Designing a minibinder for a PilZ domain-containing protein

The surface covered by the binder lay across several strands and loops of a PilZ domain-containing protein from Gammaproteobacteria. It combined a patch of nonpolar side chains with acidic residues and exposed backbone groups. The starting design, a 66-residue minibinder, laid its first helix over this surface and set its second strand against one of the target's loops.

Target sequence: MSQDKRKYVRTPFVCRIKIRHDSIGELLVKTRDISDGGVFVVLEPEQIPPVGTHVTGQVQGLMDDAPVLEMEVVRVEPSGVGLRFVQEV

Starting binder sequence: QLRDLILPFRNAKDKQLGFIRAFTRAIRIRLRALRQGVPASDLKMSVKGGAVILRYRERYEAIVRQ

The two are predicted to dock like this:
Amino acid sequence: MSQDKRKYVRTPFVCRIKIRHDSIGELLVKTRDISDGGVFVVLEPEQIPPVGTHVTGQVQGLMDDAPVLEMEVVRVEPSGVGLRFVQEV
Amino acid sequence: QLRDLILPFRNAKDKQLGFIRAFTRAIRIRLRALRQGVPASDLKMSVKGGAVILRYRERYEAIVRQ
């Protein structure tokens, strides 16, 4: 997300995702869109963490063994947050 | 008859990136097929065995595998 947003086509995609981080625990929420670089999740205002927050996510309902995804909040909007996928070293 | 489009990611060096690329590709294929009139109930996505799977009815194979 931080380098060249024009390479990451955002595709509408609504699914349930389980989001977790240490300070707010676990939330079952919905995505709005997805790209190769990130995902937007819909959150209520009281659920929105600050930019820089590290979270994990796991897609629900479509998946028998979906992997746990490592992500970081990079954008806050009134309806939710943009998350970038964190690359493993 | 049901058919599977199988997009493996288990052997990717970065398993998260491999999954995301396979997943987004399956989503885009599914959306194109929906726009061409394939019913949503005939285009089911899942993850199994280190692959993203798009399951479709055989009658739609030409659309799915464009």

Binding was never measured; every structure and outcome here came from computational prediction. Each step made changes in the incumbent, the best binder design up to that point, and was compared with it.

1. The first step was p.Gln16Met + p.Ile20Ala, both in the first helix. Gln16 had rested on target Leu69 and hydrogen-bonded to the backbone of Glu70 and Val86, while Ile20 had touched target Asp36 and Phe85. The variant was expected to be a weaker binder. Met16 touched target Leu69 and Glu70 without hydrogen bonding, and Ala20 reached only Phe85. Losing the amide, the nonpolar bulk or both probably loosened the helix's hold.

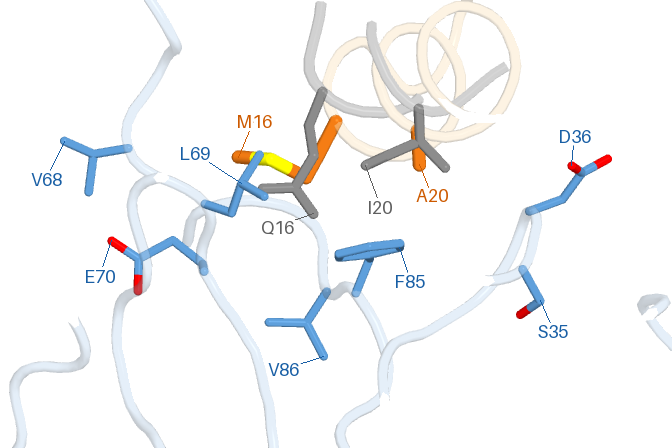
The changes p.Gln16Met + p.Ile20Ala near target Leu69, Glu70 and Phe85, with old side chains gray, new ones orange and target residues blue. Each close-up shows one of several predicted models, with close polar atoms joined by dashes; some don't hold up in repeat predictions, and the text doesn't count them.

2. The starting design next received p.Leu7Ile + p.Thr24Ile + p.Val47Phe. Leu7 had no persistent target contact. In the helix, Thr24 had touched target Ile34 and Ser35 and hydrogen-bonded to Asp36; in the second strand, Val47 had met target Met63, Asp65 and Ala66. Expected to be a stronger binder, this design became the incumbent. Ile24 kept the packing without the hydrogen bond. Phe47 reached target Pro67, and its backbone hydrogen bond shifted from Asp65 to Asp64. Binder Arg21 gained a salt bridge to target Asp36. Better nonpolar packing plausibly helped, though no single change could be credited.

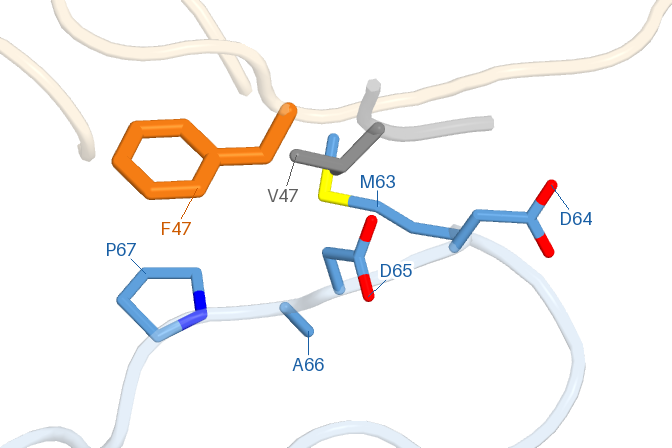
The change p.Val47Phe beside the target loop from Met63 to Pro67.

3. In p.Ile27Met + p.Ser46Met, the residues replaced were a helix isoleucine lying on target Phe13 and a strand serine grazing target Met63 and Asp64. A much weaker binder was expected. Both methionines kept those contacts, but binder Phe23 lost target Val59. Central packing may have been disturbed, although the contacts hardly explained so large an effect.

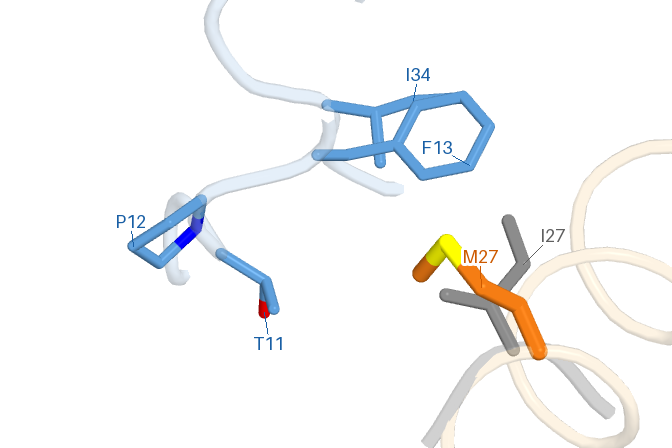
The change p.Ile27Met near target Phe13 and Ile34.

4. Two tryptophans entered the helix with p.Phe19Trp + p.Arg30Trp. Phe19 had nestled against target Met63, Pro67 and Leu69, and Arg30 against target Leu62. The result was expected to be a far weaker binder. Trp19 retained those partners, while Trp30 met target Phe13. Binder Phe23 lost that same residue, and binder Phe47 lost its backbone bond to target Asp64, suggesting that the larger rings displaced their neighbors.

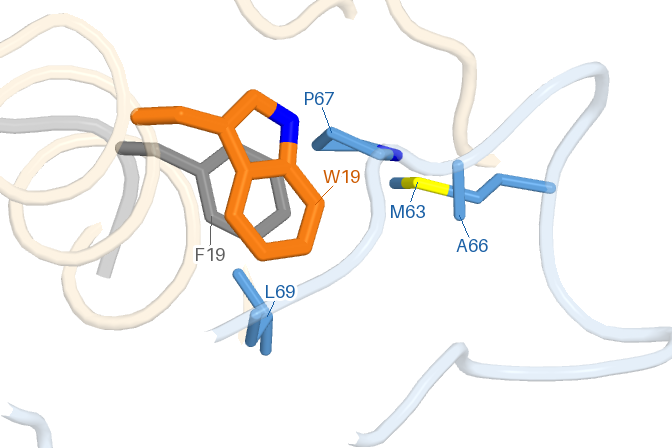
The change p.Phe19Trp among target Met63, Pro67 and Leu69.

5. This step combined p.Asp14Ile + p.Phe19Tyr. Asp14, in a binder loop, had hydrogen-bonded to the backbone of target Glu88, and Phe19 had occupied its nonpolar site. The pair was expected to give a much weaker binder. Ile14 made no lasting contact, and Tyr19 lost target Met63, as did binder Val52. A hydroxyl may have been unwelcome in such hydrophobic surroundings, but the lost loop bond could also have mattered.

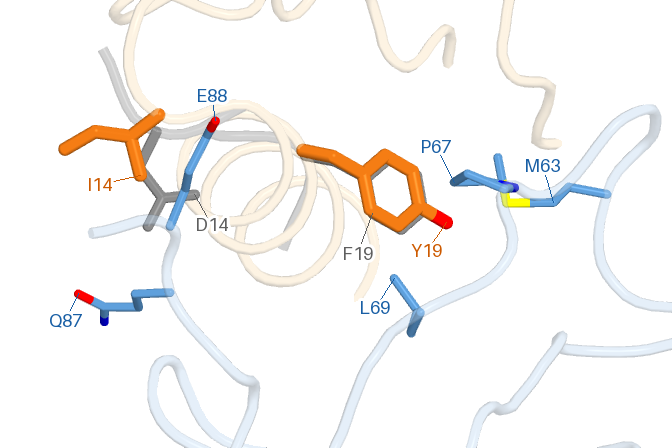
The changes p.Asp14Ile + p.Phe19Tyr with target Met63, Pro67, Leu69 and Glu88.

6. Of the residues altered by p.Ile24Leu + p.Gln36Arg + p.Lys44Gln, only Ile24 had consistently touched the target, at Ile34 and Ser35. This design was expected to be a far weaker binder. Leu24 added target Asp36, but binder Ile20 lost target Leu69, and binder Arg30 and Met45 lost target Leu62. Leucine's different branching may have shifted the helix; indirect effects of the other changes remained possible.

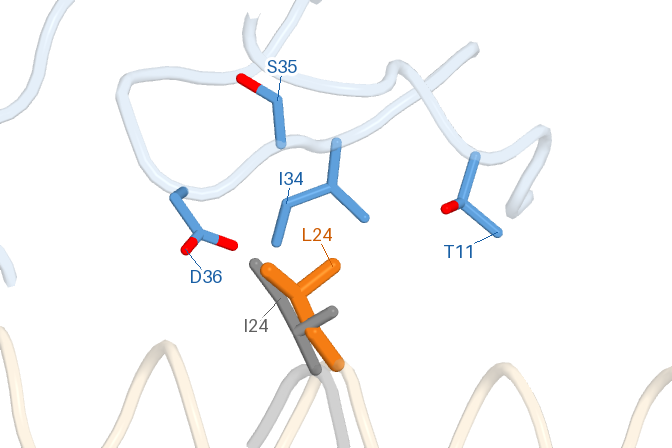
The change p.Ile24Leu against target Ile34, Ser35 and Asp36.

7. Next came p.Asp14Asn + p.Ala26Val + p.Val64Ile. Asp14 had bonded to the backbone of target Glu88, whereas the two helical residues had no regular target partner. The expectation was a weaker binder. Asn14 only brushed target Gln87 and Glu88. Val26 and Ile64 stayed out of contact, yet packing on target Leu62 and Met63 thinned, perhaps because the added bulk altered the binder's own fold.

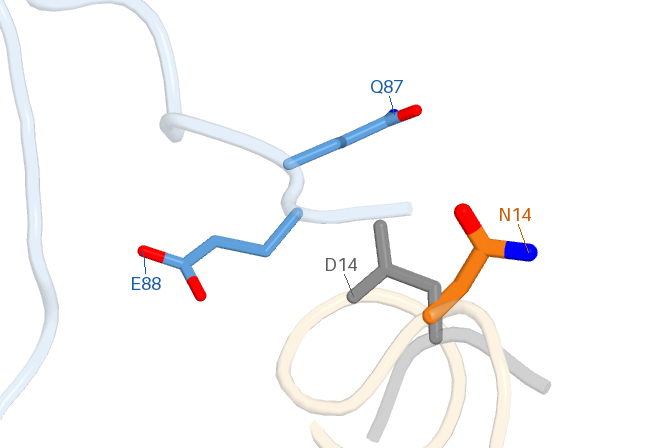
The change p.Asp14Asn beside target Gln87 and Glu88.

8. The pairing p.Asp14Asn + p.Ile24Leu revisited the loop's bond to target Glu88 and the helix's contact with target Ile34 and Ser35. It was expected to yield a weaker binder. Asn14 scarcely reached target Gln87, and Leu24 again added Asp36. Both leucine variants had now fallen short, hinting that β-branched isoleucine fitted better, although neither isolated that change.

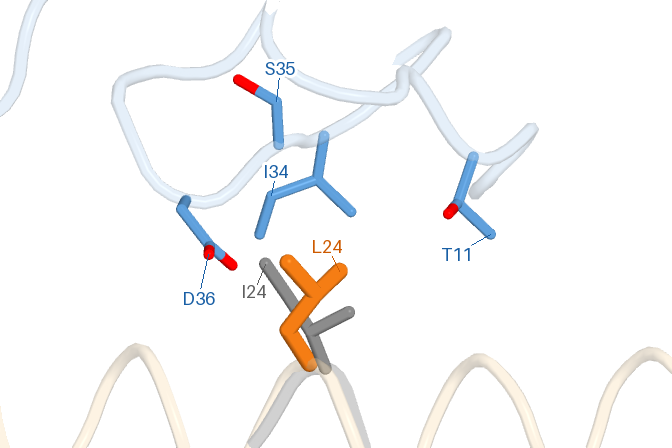
The change p.Ile24Leu with target Thr11, Ile34, Ser35 and Asp36.

9. With p.Phe19Leu + p.Met45Leu, both helix and strand were altered. Phe19 had touched target Met63, Pro67 and Leu69; Met45 had covered target Leu62 and Met63 and paired its backbone with Asp64. A far weaker binder was expected. Leu19 held only target Pro67, and Leu45 kept its packing but lost the backbone bond. Leucine probably could not span the site that the aromatic ring had filled.

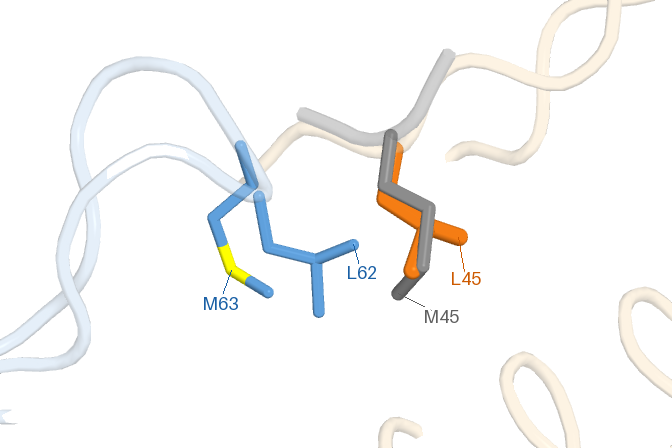
The change p.Met45Leu against target Leu62 and Met63.

10. The incumbent then received p.Asp4Arg + p.Asp14Asn + p.Phe47Ser. Asp4 had no stable target contact, Asp14 had bonded to target Glu88, and Phe47 had lain on target Met63, Asp65 and Pro67. The variant was expected to be about as strong a binder, and was not adopted. Asn14 hydrogen-bonded to target Gln87, while Ser47 kept target Met63 and the backbone bond to Asp64. The ring at position 47 thus seemed dispensable, unless the other changes compensated.

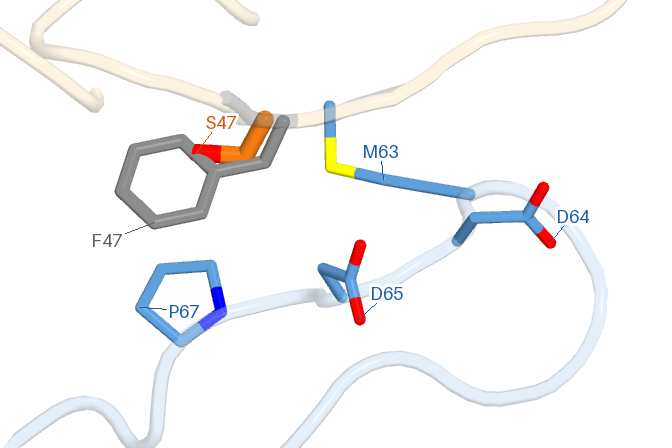
The change p.Phe47Ser near target Met63, Asp64, Asp65 and Pro67.

11. Two peripheral positions were varied in p.Leu31Gly + p.Ser46Arg. Leu31, in the helix, had skimmed target Thr11 and Pro12, and Ser46 had skimmed target Met63 and Asp64. A comparable binder was expected, so the incumbent stayed. Gly31 lost contact, whereas Arg46 lay on target Asp64 and formed a salt bridge with Asp65. Gain and loss may have cancelled, or both may have been small.

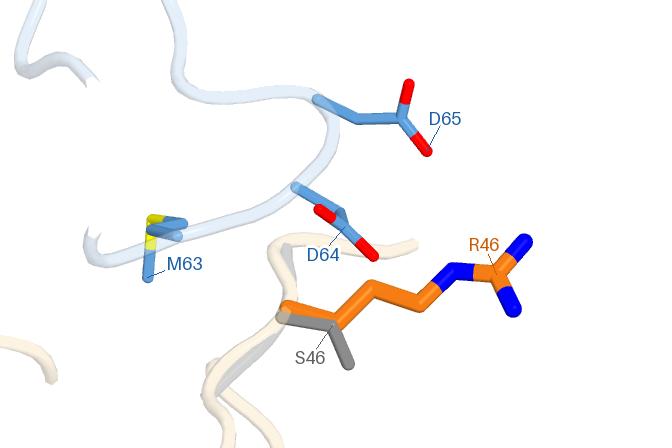
The change p.Ser46Arg beside target Met63, Asp64 and Asp65.

12. The changes p.Asp14Glu + p.Phe23Glu replaced the loop residue bonded to target Glu88 and a helix ring surrounded by target Phe13, Ile34, Val59, Leu62 and Met63. The product was expected to be a much weaker binder. Glu14 found no steady partner, and Glu23 merely grazed target Ile34, Val59 and Met63. The likeliest cause was the carboxylate in a hydrophobic pocket, where a charge sheds its water with little in return.

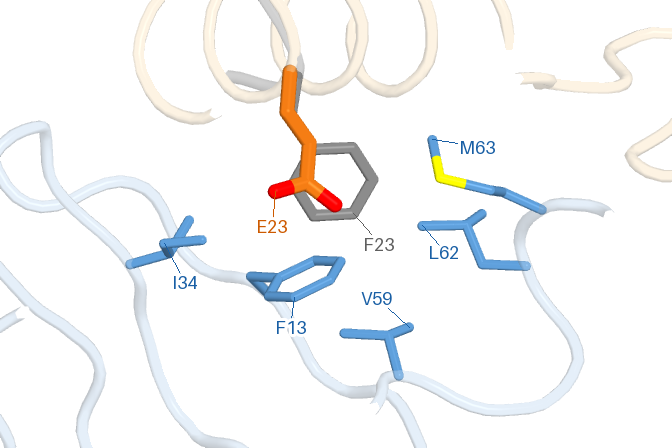
The change p.Phe23Glu among target Phe13, Ile34, Val59, Leu62 and Met63.

13. In p.Asp14Ser + p.Met45Phe, the same loop aspartate was replaced along with the methionine lying on target Leu62 and Met63. This was expected to be a weaker binder. Ser14 made no persistent contact, and Phe45 kept target Leu62 but lost Met63 and the backbone bond to Asp64. A rigid ring may have followed the target loop less well than flexible methionine.

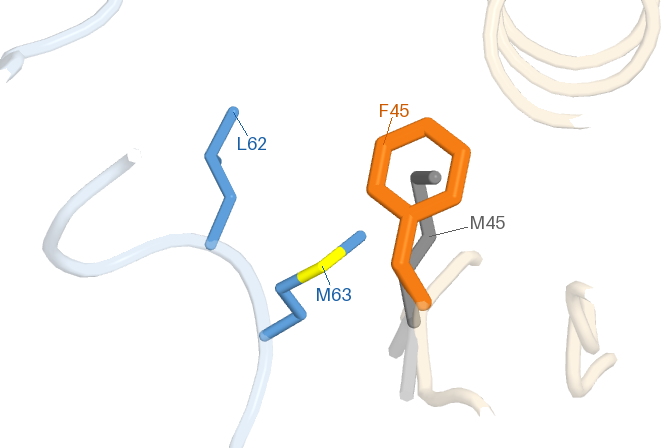
The change p.Met45Phe next to target Leu62 and Met63.

14. The following step was p.Arg21Trp + p.Phe47Val. Arg21 had formed the helix's salt bridge to target Asp36, and Phe47 had touched target Met63, Asp65 and Pro67. A stronger binder was expected, and both changes were carried forward. Trp21 only brushed target Asp36, and Val47 retained just Met63. However, binder Arg25 took over the salt bridge, binder Ile24 reached target Asp36, and binder Leu17 met target Gln87. These adjustments may have supplied a gain that the new residues' own contacts did not explain.

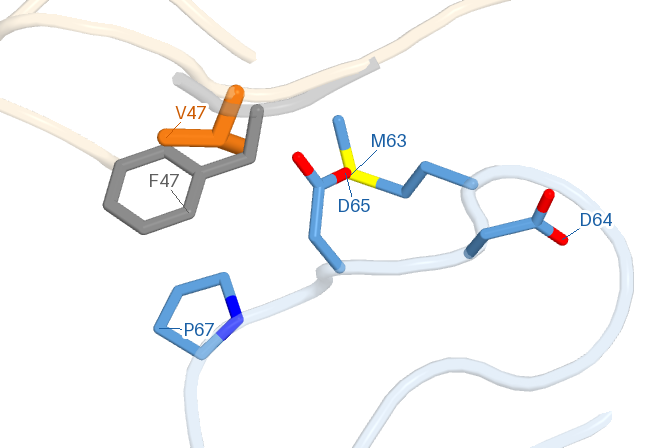
The change p.Phe47Val beside target Met63, Asp64, Asp65 and Pro67.

15. The new incumbent received p.Trp21Arg + p.Leu31Gln. Trp21 had lightly touched target Asp36, and Leu31 had lightly touched target Thr11 and Pro12. The variant was expected to be a stronger binder and became the incumbent. Arg21 reclaimed the salt bridge from binder Arg25, and Gln31 hydrogen-bonded to the backbone of target Pro12. Two marginal nonpolar contacts had become specific polar ones, either of which could have helped.

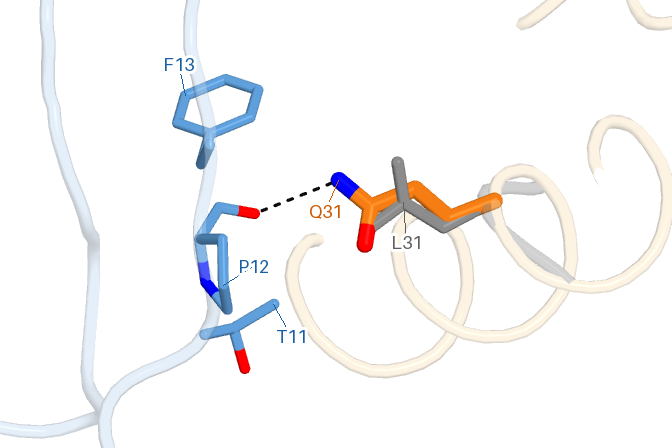
The change p.Leu31Gln near target Thr11, Pro12 and Phe13.

16. Loop, helix and strand were all altered by p.Asp14Thr + p.Gln31Leu + p.Val47Lys. Asp14 by now only grazed target Gln87 and Glu88, Gln31 bonded to target Pro12, and Val47 touched target Met63 and Asp65, with a backbone bond to Asp64. A weaker binder was expected. Thr14 rested on target Gln87, and Lys47 exchanged target Asp65 for Pro67 while keeping the backbone bond. Leu31 lost the hydrogen bond, which supported a role for glutamine without proving it.

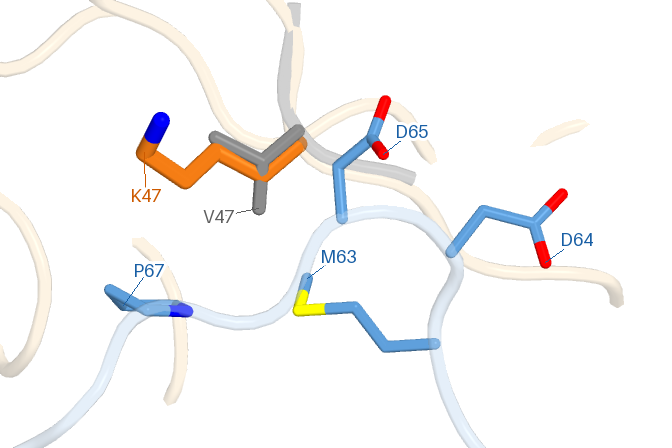
The change p.Val47Lys with target Met63, Asp64, Asp65 and Pro67.

17. The pair p.Ile24Asn + p.Val47Leu replaced the isoleucine on target Ile34 and Ser35 and the valine on target Met63 and Asp65. The design was expected to be a weaker binder. Asn24 hydrogen-bonded to target Asp36 and the Ser35 backbone, but binder Arg21 lost its salt bridge and binder Arg28 its bond to target Thr11. Leu47 made only glancing contacts, without backbone pairing. The new hydrogen bonds apparently did not repay these losses.

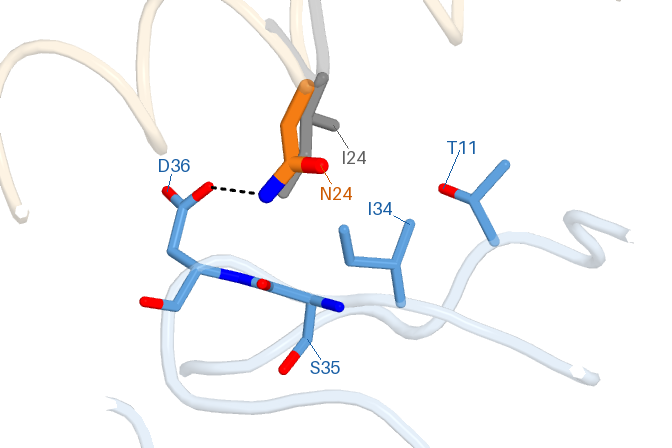
The change p.Ile24Asn near target Thr11, Ile34, Ser35 and Asp36.

18. Adjacent helix residues were replaced in p.Phe19Leu + p.Ile20Tyr. Phe19 had covered target Met63, Pro67 and Leu69, and Ile20 had touched target Asp36, Leu69 and Phe85. The result was expected to be a far weaker binder. Leu19 again held only target Pro67. Tyr20 kept target Leu69 and Phe85 and bonded to the backbone of Val68 and Glu70, but binder Gln16 lost its packing and hydrogen bonds. Tyrosine probably displaced the glutamine while leucine underfilled its own site.

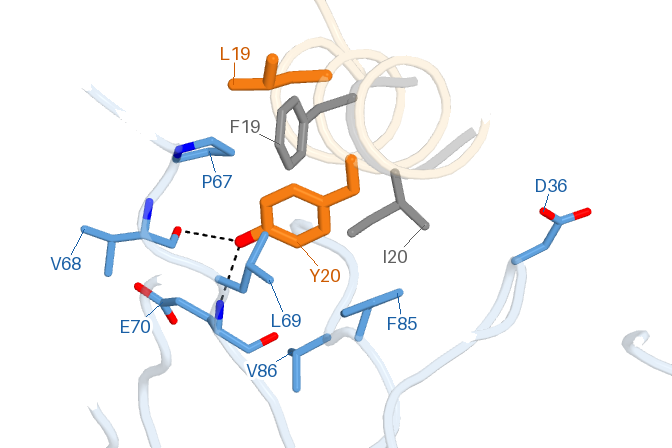
The changes p.Phe19Leu + p.Ile20Tyr with target Pro67, Val68, Leu69, Glu70 and Phe85.

The best design overall came from step 15 and was expected to be a much stronger binder than the starting design. Because positions 21 and 47 had returned to their original residues, its net changes were p.Leu7Ile + p.Thr24Ile + p.Leu31Gln.

Final binder sequence: QLRDLIIPFRNAKDKQLGFIRAFIRAIRIRQRALRQGVPASDLKMSVKGGAVILRYRERYEAIVRQ

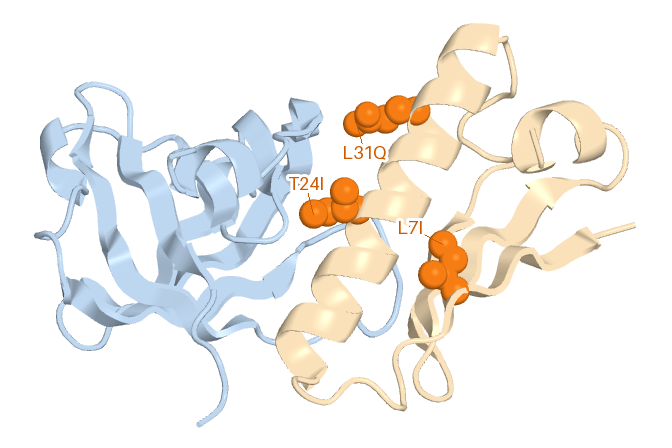
The final complex, with the target pale blue, the binder pale orange and side chains that differ from the start as orange spheres.

Against this target, the predictions favored a helix with a closely fitted nonpolar face. Binder Phe23 filled the pocket of target Phe13, Ile34, Val59, Leu62 and Met63, and binder Phe19 spanned target Met63, Pro67 and Leu69, supported by isoleucines at binder positions 20, 24 and 27. Around this core, they favored polar side chains with definite partners: binder Gln16 for the backbone of target Glu70 and Val86, Arg21 for target Asp36, Arg28 for target Thr11, and Gln31 for the backbone of target Pro12. On the binder's strand, they favored Met45 over target Leu62 and Met63, together with backbone pairing to target Asp64. Binder position 47 was more permissive, and valine sufficed.

Since changes always came in groups, the cautions rested on inference. The predictions disfavored designs that made binder Phe19 smaller, larger or more polar, put a charge at position 23, or replaced Gln16, Met45 or the interface isoleucines. They also gave no advantage to designs whose new hydrogen bonds came at the cost of core packing.